The target is a type 1 glutamine amidotransferase-like domain-containing protein from a Candidatus Saccharibacteria bacterium.

Target sequence: MRLYLSSAGVGNHLDKLIQIVGGGRKVLYVNNAKDFLPKNVRDEHSAEKKEEFEGYGFNFQELDLRDYFEQSNQPDLKQALTGVDLLWVGGGNTFVLRRAFRQSGLDRLLPKLLGGDELAYGGSSAGSIILTKTLRGTEKGDDPYTVPSGYGAEIIWDGLGLIDIQLAVHVDSDWFEDEAQAMIGYYENNNLKYESLRDGEVYIVNGRQREKLR

Starting minibinder: MSLSVKKVIKKYNKKQQEIMLDLYSKHSGILIELSGLSVSNFKHFARDEYDFNKEEFRLFIELFKEVKKDMNK

Predicted starting complex, target first:
């Protein structure tokens, strides 16, 4: 299993991300954590990410999970992930992202693909948190009641549980300091193991290896 | 600018009032357009969209809170 879990953007360790991906350069980008925004704002962010990853040498395509919300389309999701070298999952509202994972079936498919080492996973903010055991503690920074058009309304508190620690992102951030402290407070009050990530920092999973990079 | 927004701005010191008035004059349209978002969702937007320093960001979020309150009466 190969995971690159960032606090913000790609962070300070692009060289490590490229090492974890290996020789392939096909990236799919999931931007559904931003589906609560107007379409033009969301699409501008996707375009900026495309330019960034093409600048790193990737062949970049967006994977819009909304295209797979109907169950008849879900077999096509596995096919869309075939031959992909990196899935990059962006930040935004973690509960919106979790709904998209459930409604597309990606929450059932992705653990099998990652467990089989068929691709690498990279994420930032919400895209990192979603792989932890629980999304509880994030709700002061991310509104769990946000339900974009076409989304189911059920709040899903469970992450995918692919790592055995929680991640507190944006620690010491000028913009999200209170939200980061609320996450840490929740984890400590509930005796949950966690790592704190400042912006630029990443948590790496590579097979049996676990490493926080500054 | 509504009276309630003006009253909130008046609670700040003179330097902060100048910053808030400048931010409102530049961004009132987006503050109104996005007033349906939760404060937390708006913070995600603003952090990504603007290159604010810490004080500007904090004051911009305070403006959003008042505009949101005003628009949701």
């Amino acid at each position: 299993m190969r995971l690159y879990l960032s606090s913000a953007g790609v962070g300070n360790h692009l060289d490590k991300l490229i090492q974890i991906v290996g020789g392939g350069r096909k990236v799919l980008y999931v931007n559904n954590a931003k589906d609560f925004l107007p379409k033009n704002v969301r699409d501008e962010h996707s375009a900026e990410k495309k330019e960034e990853f093409e600048g790193y040498g990737f062949n970049f395509q967006e994977l819009d999970l909304r295209d797979y919300f109907e169950q008849s389309n879900q077999p096509d999701l596995k096919q869309a992930l075939t031959g992909v070298d990196l899935l990059w999952v962006g930040g935004g509202n973690t509960f919106v992202l979790r709904r998209a994972f459930r409604q597309s079936g990606l929450d059932r498919l992705l653990p099998k693909l990652l467990g089989g080492d068929e691709l690498a996973y990279g994420g930032s903010s919400a895209g990192s948190i979603i792989l932890t055991k629980t999304l509880r503690g994030t709700e002061k920074g991310d509104d769990p009641y946000t339900v974009p058009s076409g989304y189911g309304a059920e709040i899903i508190w469970d992450g995918l549980g692919l790592i055995d620690i929680q991640l507190a992102v944006h620690v010491d951030s000028d913009w999200f300091e209170d939200e980061a402290q609320a996450m840490i407070g929740y984890y400590e009050n509930n005796n949950l193991k966690y790592e704190s990530l400042r912006d630029g920092e990443v948590y790496i999973v590579n097979g049996r290896q676990r490493e926080k990079l500054r | 600018m509504s009276l309630s927004v003006k009253k909130v701005i008046k609670k700040y010191n003179k330097k902060q009032q100048e910053i808030m008035l400048d931010l409102y004059s530049k961004h009132s349209g987006i503050l109104i357009e996005l007033s349906g978002l939760s404060v937390s969702n708006f913070k995600h937007f603003a952090r990504d969209e603007y290159d604010f320093n810490k004080e500007e960001f904090r004051l911009f979020i305070e403006l959003f809170k008042e505009v949101k309150k005003d628009m949701n009466k």

Nothing here has been assayed: every structure and every effect on binding is a model's prediction.

The first variant puts glutamine in place of Glu33, in the binder's second helix, and the change is predicted to help binding. The glutamate has no steady contact with the target, while the glutamine just brushes the target's Pro38, Asn40 and Val41. Elsewhere, binder Lys54 loses a salt bridge to target Glu177. Such light contacts explain little, though shedding a negative charge may suit a target surface rich in acidic residues. This variant becomes the baseline, the design on which further swaps are made.

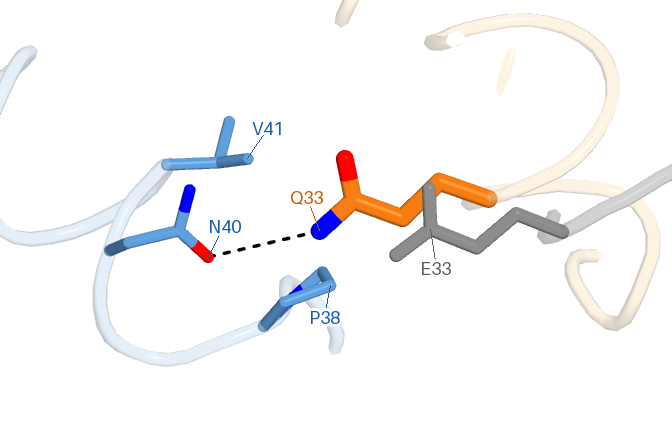
Glu33 to glutamine beside target Pro38, Asn40 and Val41, with the old side chain in gray, the new one in orange and target residues in blue. Throughout, dashed lines are the polar contacts of just the one model drawn; the text counts only contacts that most of the models share.

With tyrosine in place of Arg47, in the third helix, the binder is expected to hold the target about as tightly as the baseline does. The arginine rests against target Trp175. The tyrosine keeps that contact, adds the rings of target His170 and Phe176, and hydrogen bonds to target Asp199. Aromatic neighbors seem a natural home for tyrosine, yet the extra contacts bring no clear gain, and the swap is not kept.

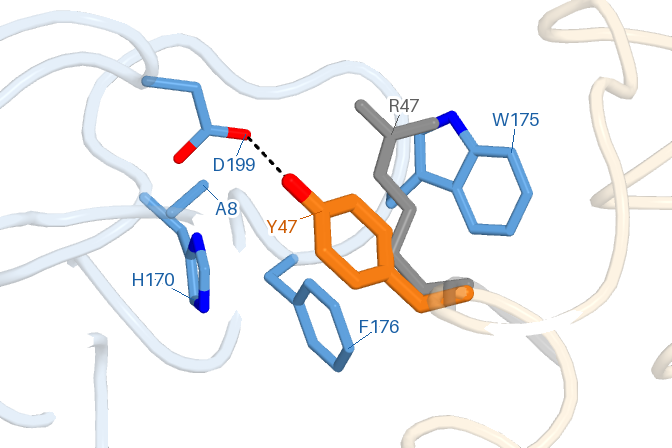
Arg47 to tyrosine, with target His170, Trp175, Phe176 and Asp199.

Next door, glutamine in place of Asp48 gives a weaker predicted interface. The aspartate forms a salt bridge with target Lys34. The glutamine hydrogen bonds to that lysine and to target His45, which it also leans against, while binder His44 loses its hydrogen bond to the backbone of target Gly141. The likely lesson is that neutral hydrogen bonds do not make up for a pair of opposite charges here. Asp48 stays.

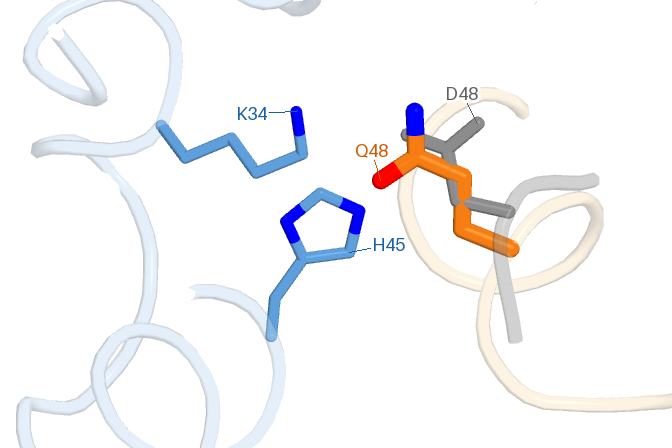
Asp48 to glutamine, with target Lys34 and His45.

Asparagine in place of His44, also in the third helix, is predicted to hurt binding badly. The histidine does two jobs, hydrogen bonding to the target's Gly141 backbone and Asp142 while laying its ring against Trp175 and Phe176. Asparagine keeps the bond to Asp142, but otherwise settles against target Phe36 and Gly92, bonding to the glycine's backbone.

Other binder residues shift too: Arg47 gains a hydrogen bond to target Ser125, Ser38 slips off target Asp143, and Glu49 no longer sits close to target Glu44. A small amide can mimic some of histidine's hydrogen bonding, but probably cannot replace its ring against the aromatic pair. The histidine is retained.

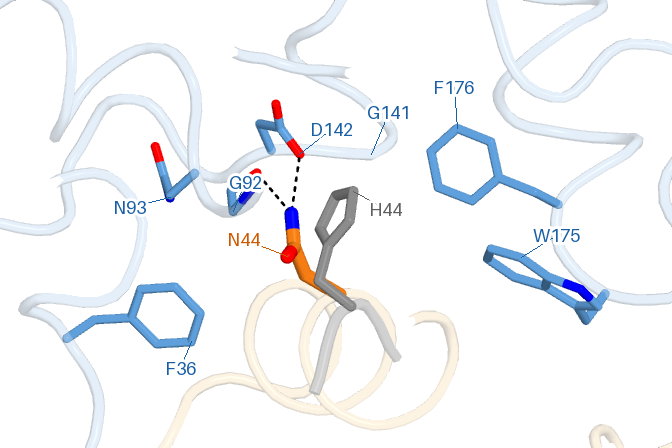
His44 to asparagine, with target Phe36, Gly92, Gly141, Asp142, Trp175 and Phe176.

A variant with leucine in place of Asn41, one helical turn earlier, is modelled as binding far less tightly than the baseline. The asparagine sits against target Phe36 and hydrogen bonds to target Asn93 and Thr146. With leucine, the binder cannot be placed on the target with confidence, so there are no new contacts to read. Leucine is similar in size, but its side chain cannot hydrogen bond, which presumably leaves those polar partners unsatisfied. The swap is dropped.

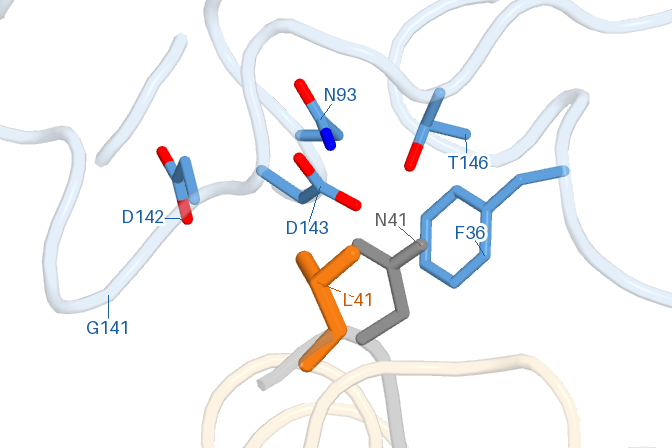
Asn41 to leucine, with target Phe36, Asn93 and Thr146.

With lysine in place of Glu18, in the second helix, the computed interface is neither stronger nor weaker. Neither side chain makes steady contact with the target, so the reversed charge apparently has nothing to act on. The baseline is unchanged.

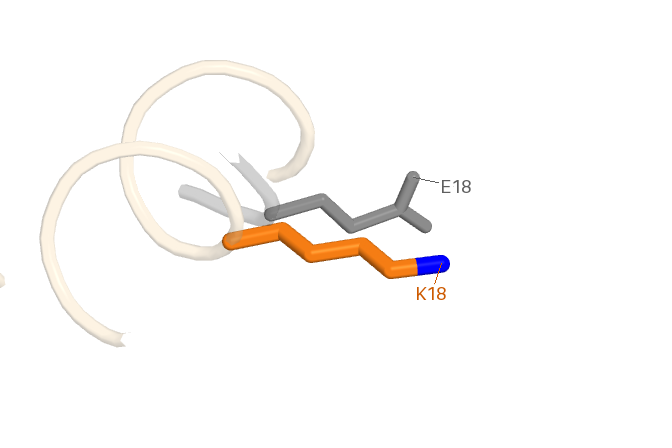
Glu18 to lysine, with no target residue close enough to draw.

Back in the third helix, histidine in place of Lys43 comes at a heavy predicted cost to binding. The lysine forms a salt bridge with target Glu179 and a hydrogen bond to the backbone of target Trp175. The histidine variant yields no reliable bound arrangement. Being shorter, stiffer and mostly uncharged at neutral pH, histidine is probably unable to serve both partners as lysine does. Lys43 remains.

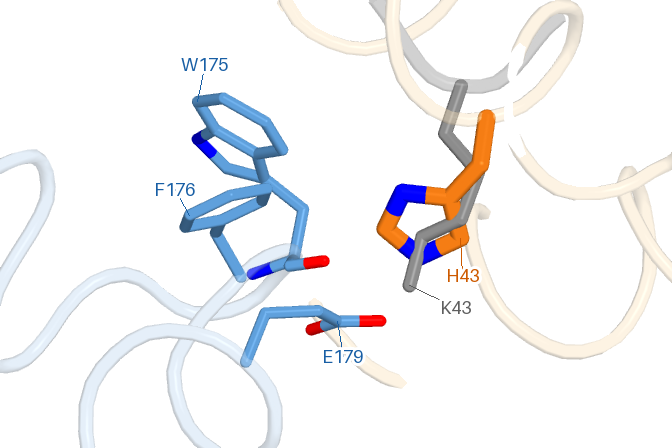
Lys43 to histidine, with target Trp175, Phe176 and Glu179.

The variant with lysine in place of Glu49, further along that helix, is expected to bind more tightly than the baseline. The glutamate lies close to target Glu44, pitting one negative charge against another. Lysine instead forms salt bridges with both Glu44 and Glu48 on the target, so a repulsion appears to have become an attraction. The same reversal made no difference at binder position 18, which suggests that a charge matters most when it has partners within reach. Lys49 joins Gln33 in the new baseline.

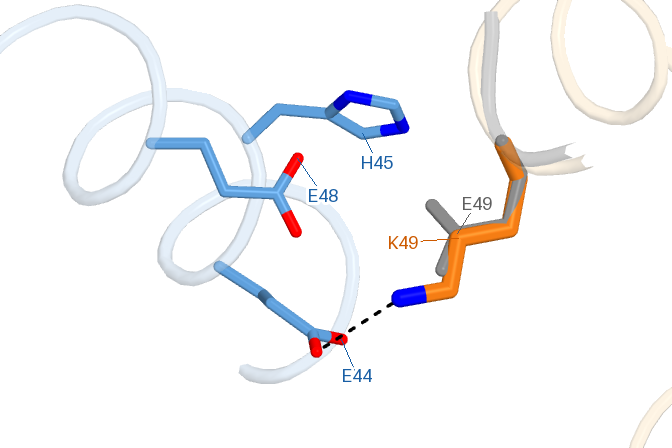
Glu49 to lysine, with target Glu44, His45 and Glu48.

Tryptophan in place of Ser40, early in the third helix, leaves the modelled interface much weaker. The serine makes a hydrogen bond to the backbone of target Asp143. Tryptophan loses that bond and spreads across the target's Lys140, Gly141, Asp142 and Asp143. It touches more residues, but this polar loop offers a large hydrophobic ring little, and it seems better served by a small hydroxyl group. The serine is kept.

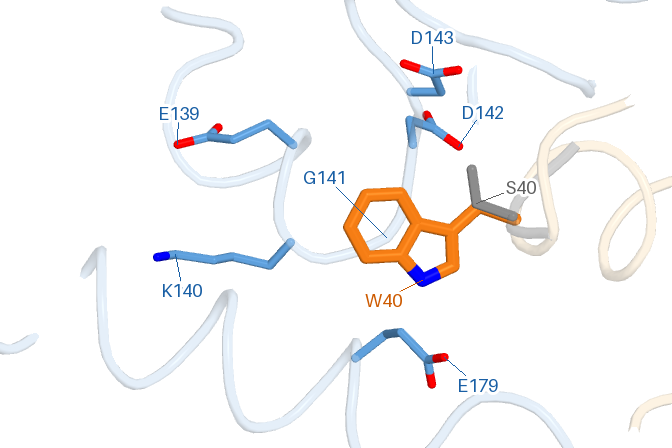
Ser40 to tryptophan, with the target stretch from Glu139 to Asp143.

Glutamine in place of Asn41 is predicted to hurt binding. It preserves the amide and the contact with target Phe36, but loses the hydrogen bonds to target Asn93 and Thr146. Binder Ser40 picks up hydrogen bonds to the target's Lys140 backbone and Glu179, along with a contact to Gly141. Meanwhile, the binder's Leu34, Ser38 and His44 lose their contacts with target Leu37, Asp143 and Gly92, respectively.

One extra methylene apparently puts the amide out of register and unsettles its neighbors. Taken with the leucine variant, this suggests that the site needs both asparagine's polarity and its length, so the baseline keeps it.

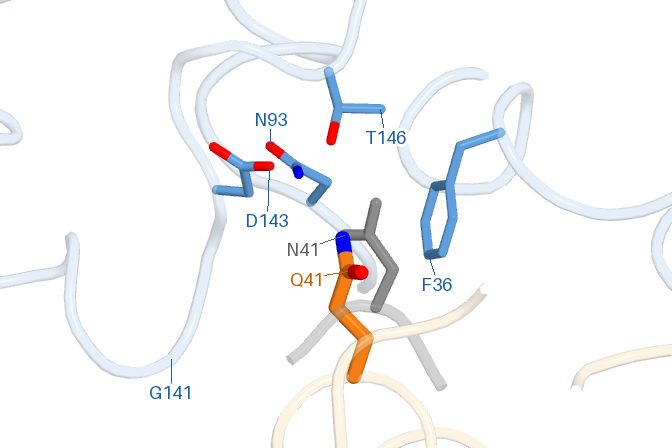
Asn41 to glutamine, with target Phe36, Asn93, Asp143 and Thr146.

With serine in place of Arg47, the binder is computed to grip the target more tightly than the baseline does. Both side chains lie against target Trp175, and no new contact accounts for the gain. Since tyrosine touched more of the target without benefit, bulk may simply be unnecessary here, and a short side chain has less flexibility to give up on binding. Ser47 is carried into the baseline.

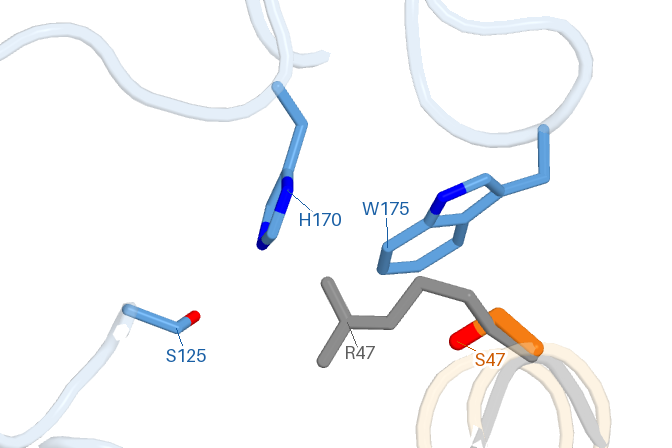
Arg47 to serine, with target Ser125, His170 and Trp175.

Tryptophan in place of Leu34, in the second helix, makes the predicted interface far weaker. The leucine nestles against target Leu37 and Pro38, whereas tryptophan keeps only the proline. Binder Asp48 gains a contact with target His45, but the binder also loses the Gln33 hydrogen bond to target Asn40, the contact between its own Leu37 and target Phe36, and the His44 bond to the backbone of target Gly141. Such scattered losses suggest that the ring is too large for this hydrophobic spot and nudges the binder out of position. Leu34 stays.

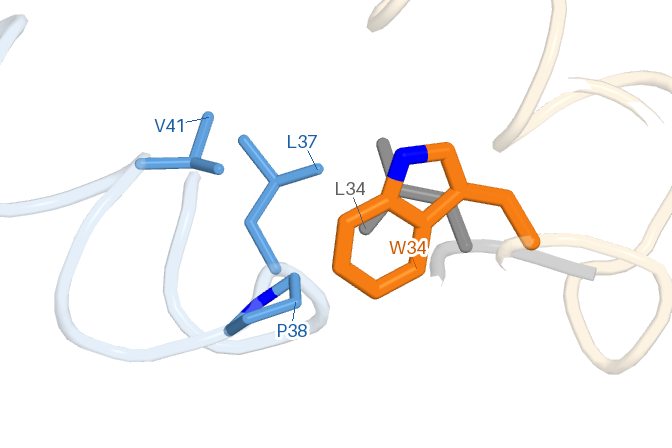
Leu34 to tryptophan, with target Leu37, Pro38 and Val41.

Alanine in place of Ser38, in the loop between the second and third helices, is neutral for predicted binding. The serine both touches target Asp143 and hydrogen bonds to it, while alanine only touches it. That bond seems to be worth little, perhaps because water can satisfy the aspartate equally well. With nothing gained, the baseline keeps its serine.

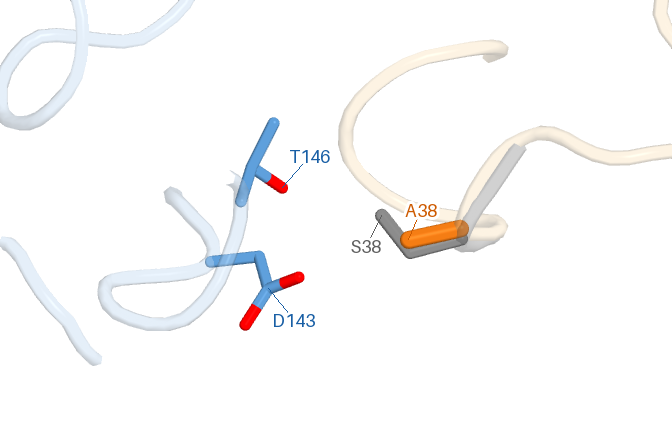
Ser38 to alanine, with target Asp143 and Thr146.

A variant with leucine in place of Glu55, in the fourth helix, is expected to bind about as tightly as the baseline. Neither residue engages the target in a steady way, which likely explains why trading a charge for a hydrophobic group matters so little. The swap is not adopted.

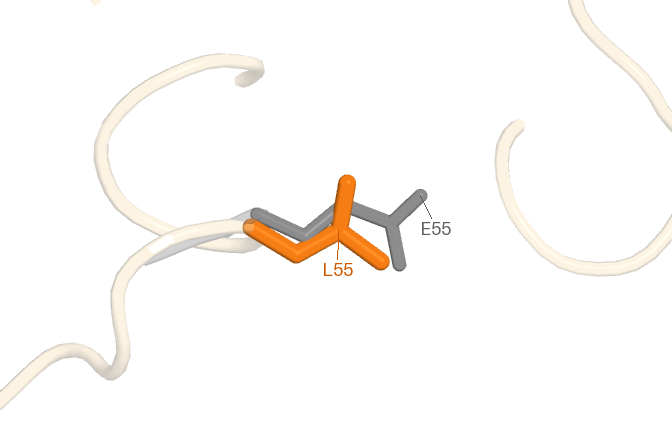
Glu55 to leucine, with no target residue near enough to show.

Lysine in place of Glu18, now tried on the baseline that includes Lys49 and Ser47, leaves the modelled interface about as strong as before. The position still has no lasting contact with the target, whichever charge it carries, and the glutamate remains.

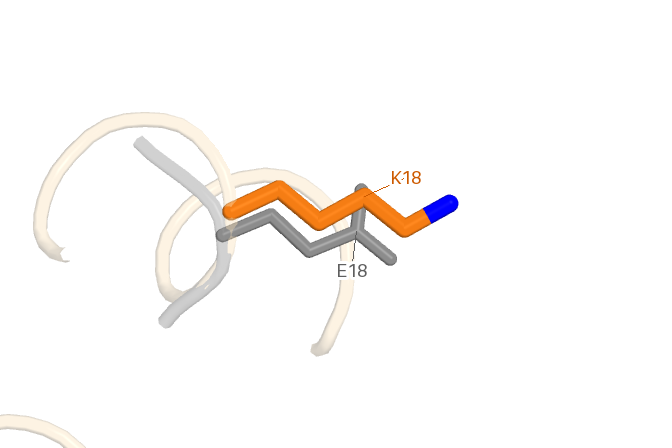
Glu18 to lysine on the updated baseline, with no target residue within drawing distance.

The best design overall carries glutamine in place of Glu33, serine in place of Arg47 and lysine in place of Glu49. It is predicted to bind far better than the starting minibinder, and its interface is modelled with confidence.

Final sequence: MSLSVKKVIKKYNKKQQEIMLDLYSKHSGILIQLSGLSVSNFKHFASDKYDFNKEEFRLFIELFKEVKKDMNK

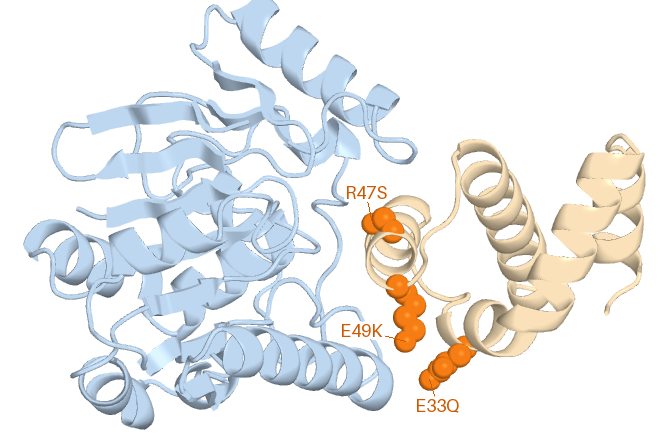
The final complex, with the target in pale blue, the binder in pale orange and the side chains that differ from the start as orange spheres.

For this target, the predictions favor a closely fitted polar core on the binder's third helix. That means a small serine at 40 for the backbone of target Asp143, asparagine at 41 for target Asn93 and Thr146, and histidine at 44 to link the target's Gly141 and Asp142 with its aromatic Trp175 and Phe176. Around that core, they favor complementary charges: lysine at 43 for target Glu179, aspartate at 48 for target Lys34, and lysine at 49 for target Glu44 and Glu48.

Nearby, the preferred binder residues are a neutral glutamine at 33, a medium-sized leucine at 34 and a short serine at 47. Binder Phe45, against target Leu37 and Val41, and binder Phe57, against target Trp175, add hydrophobic contact, though neither was varied. The predictions argue against tryptophan at 34 or 40, against giving up the hydrogen bonds at 41, the ring at 44 or the salt bridges at 43 and 48, and against facing the target's glutamates with another acid. Throughout, they favor a side chain of the right size and charge over one that merely touches more of the target.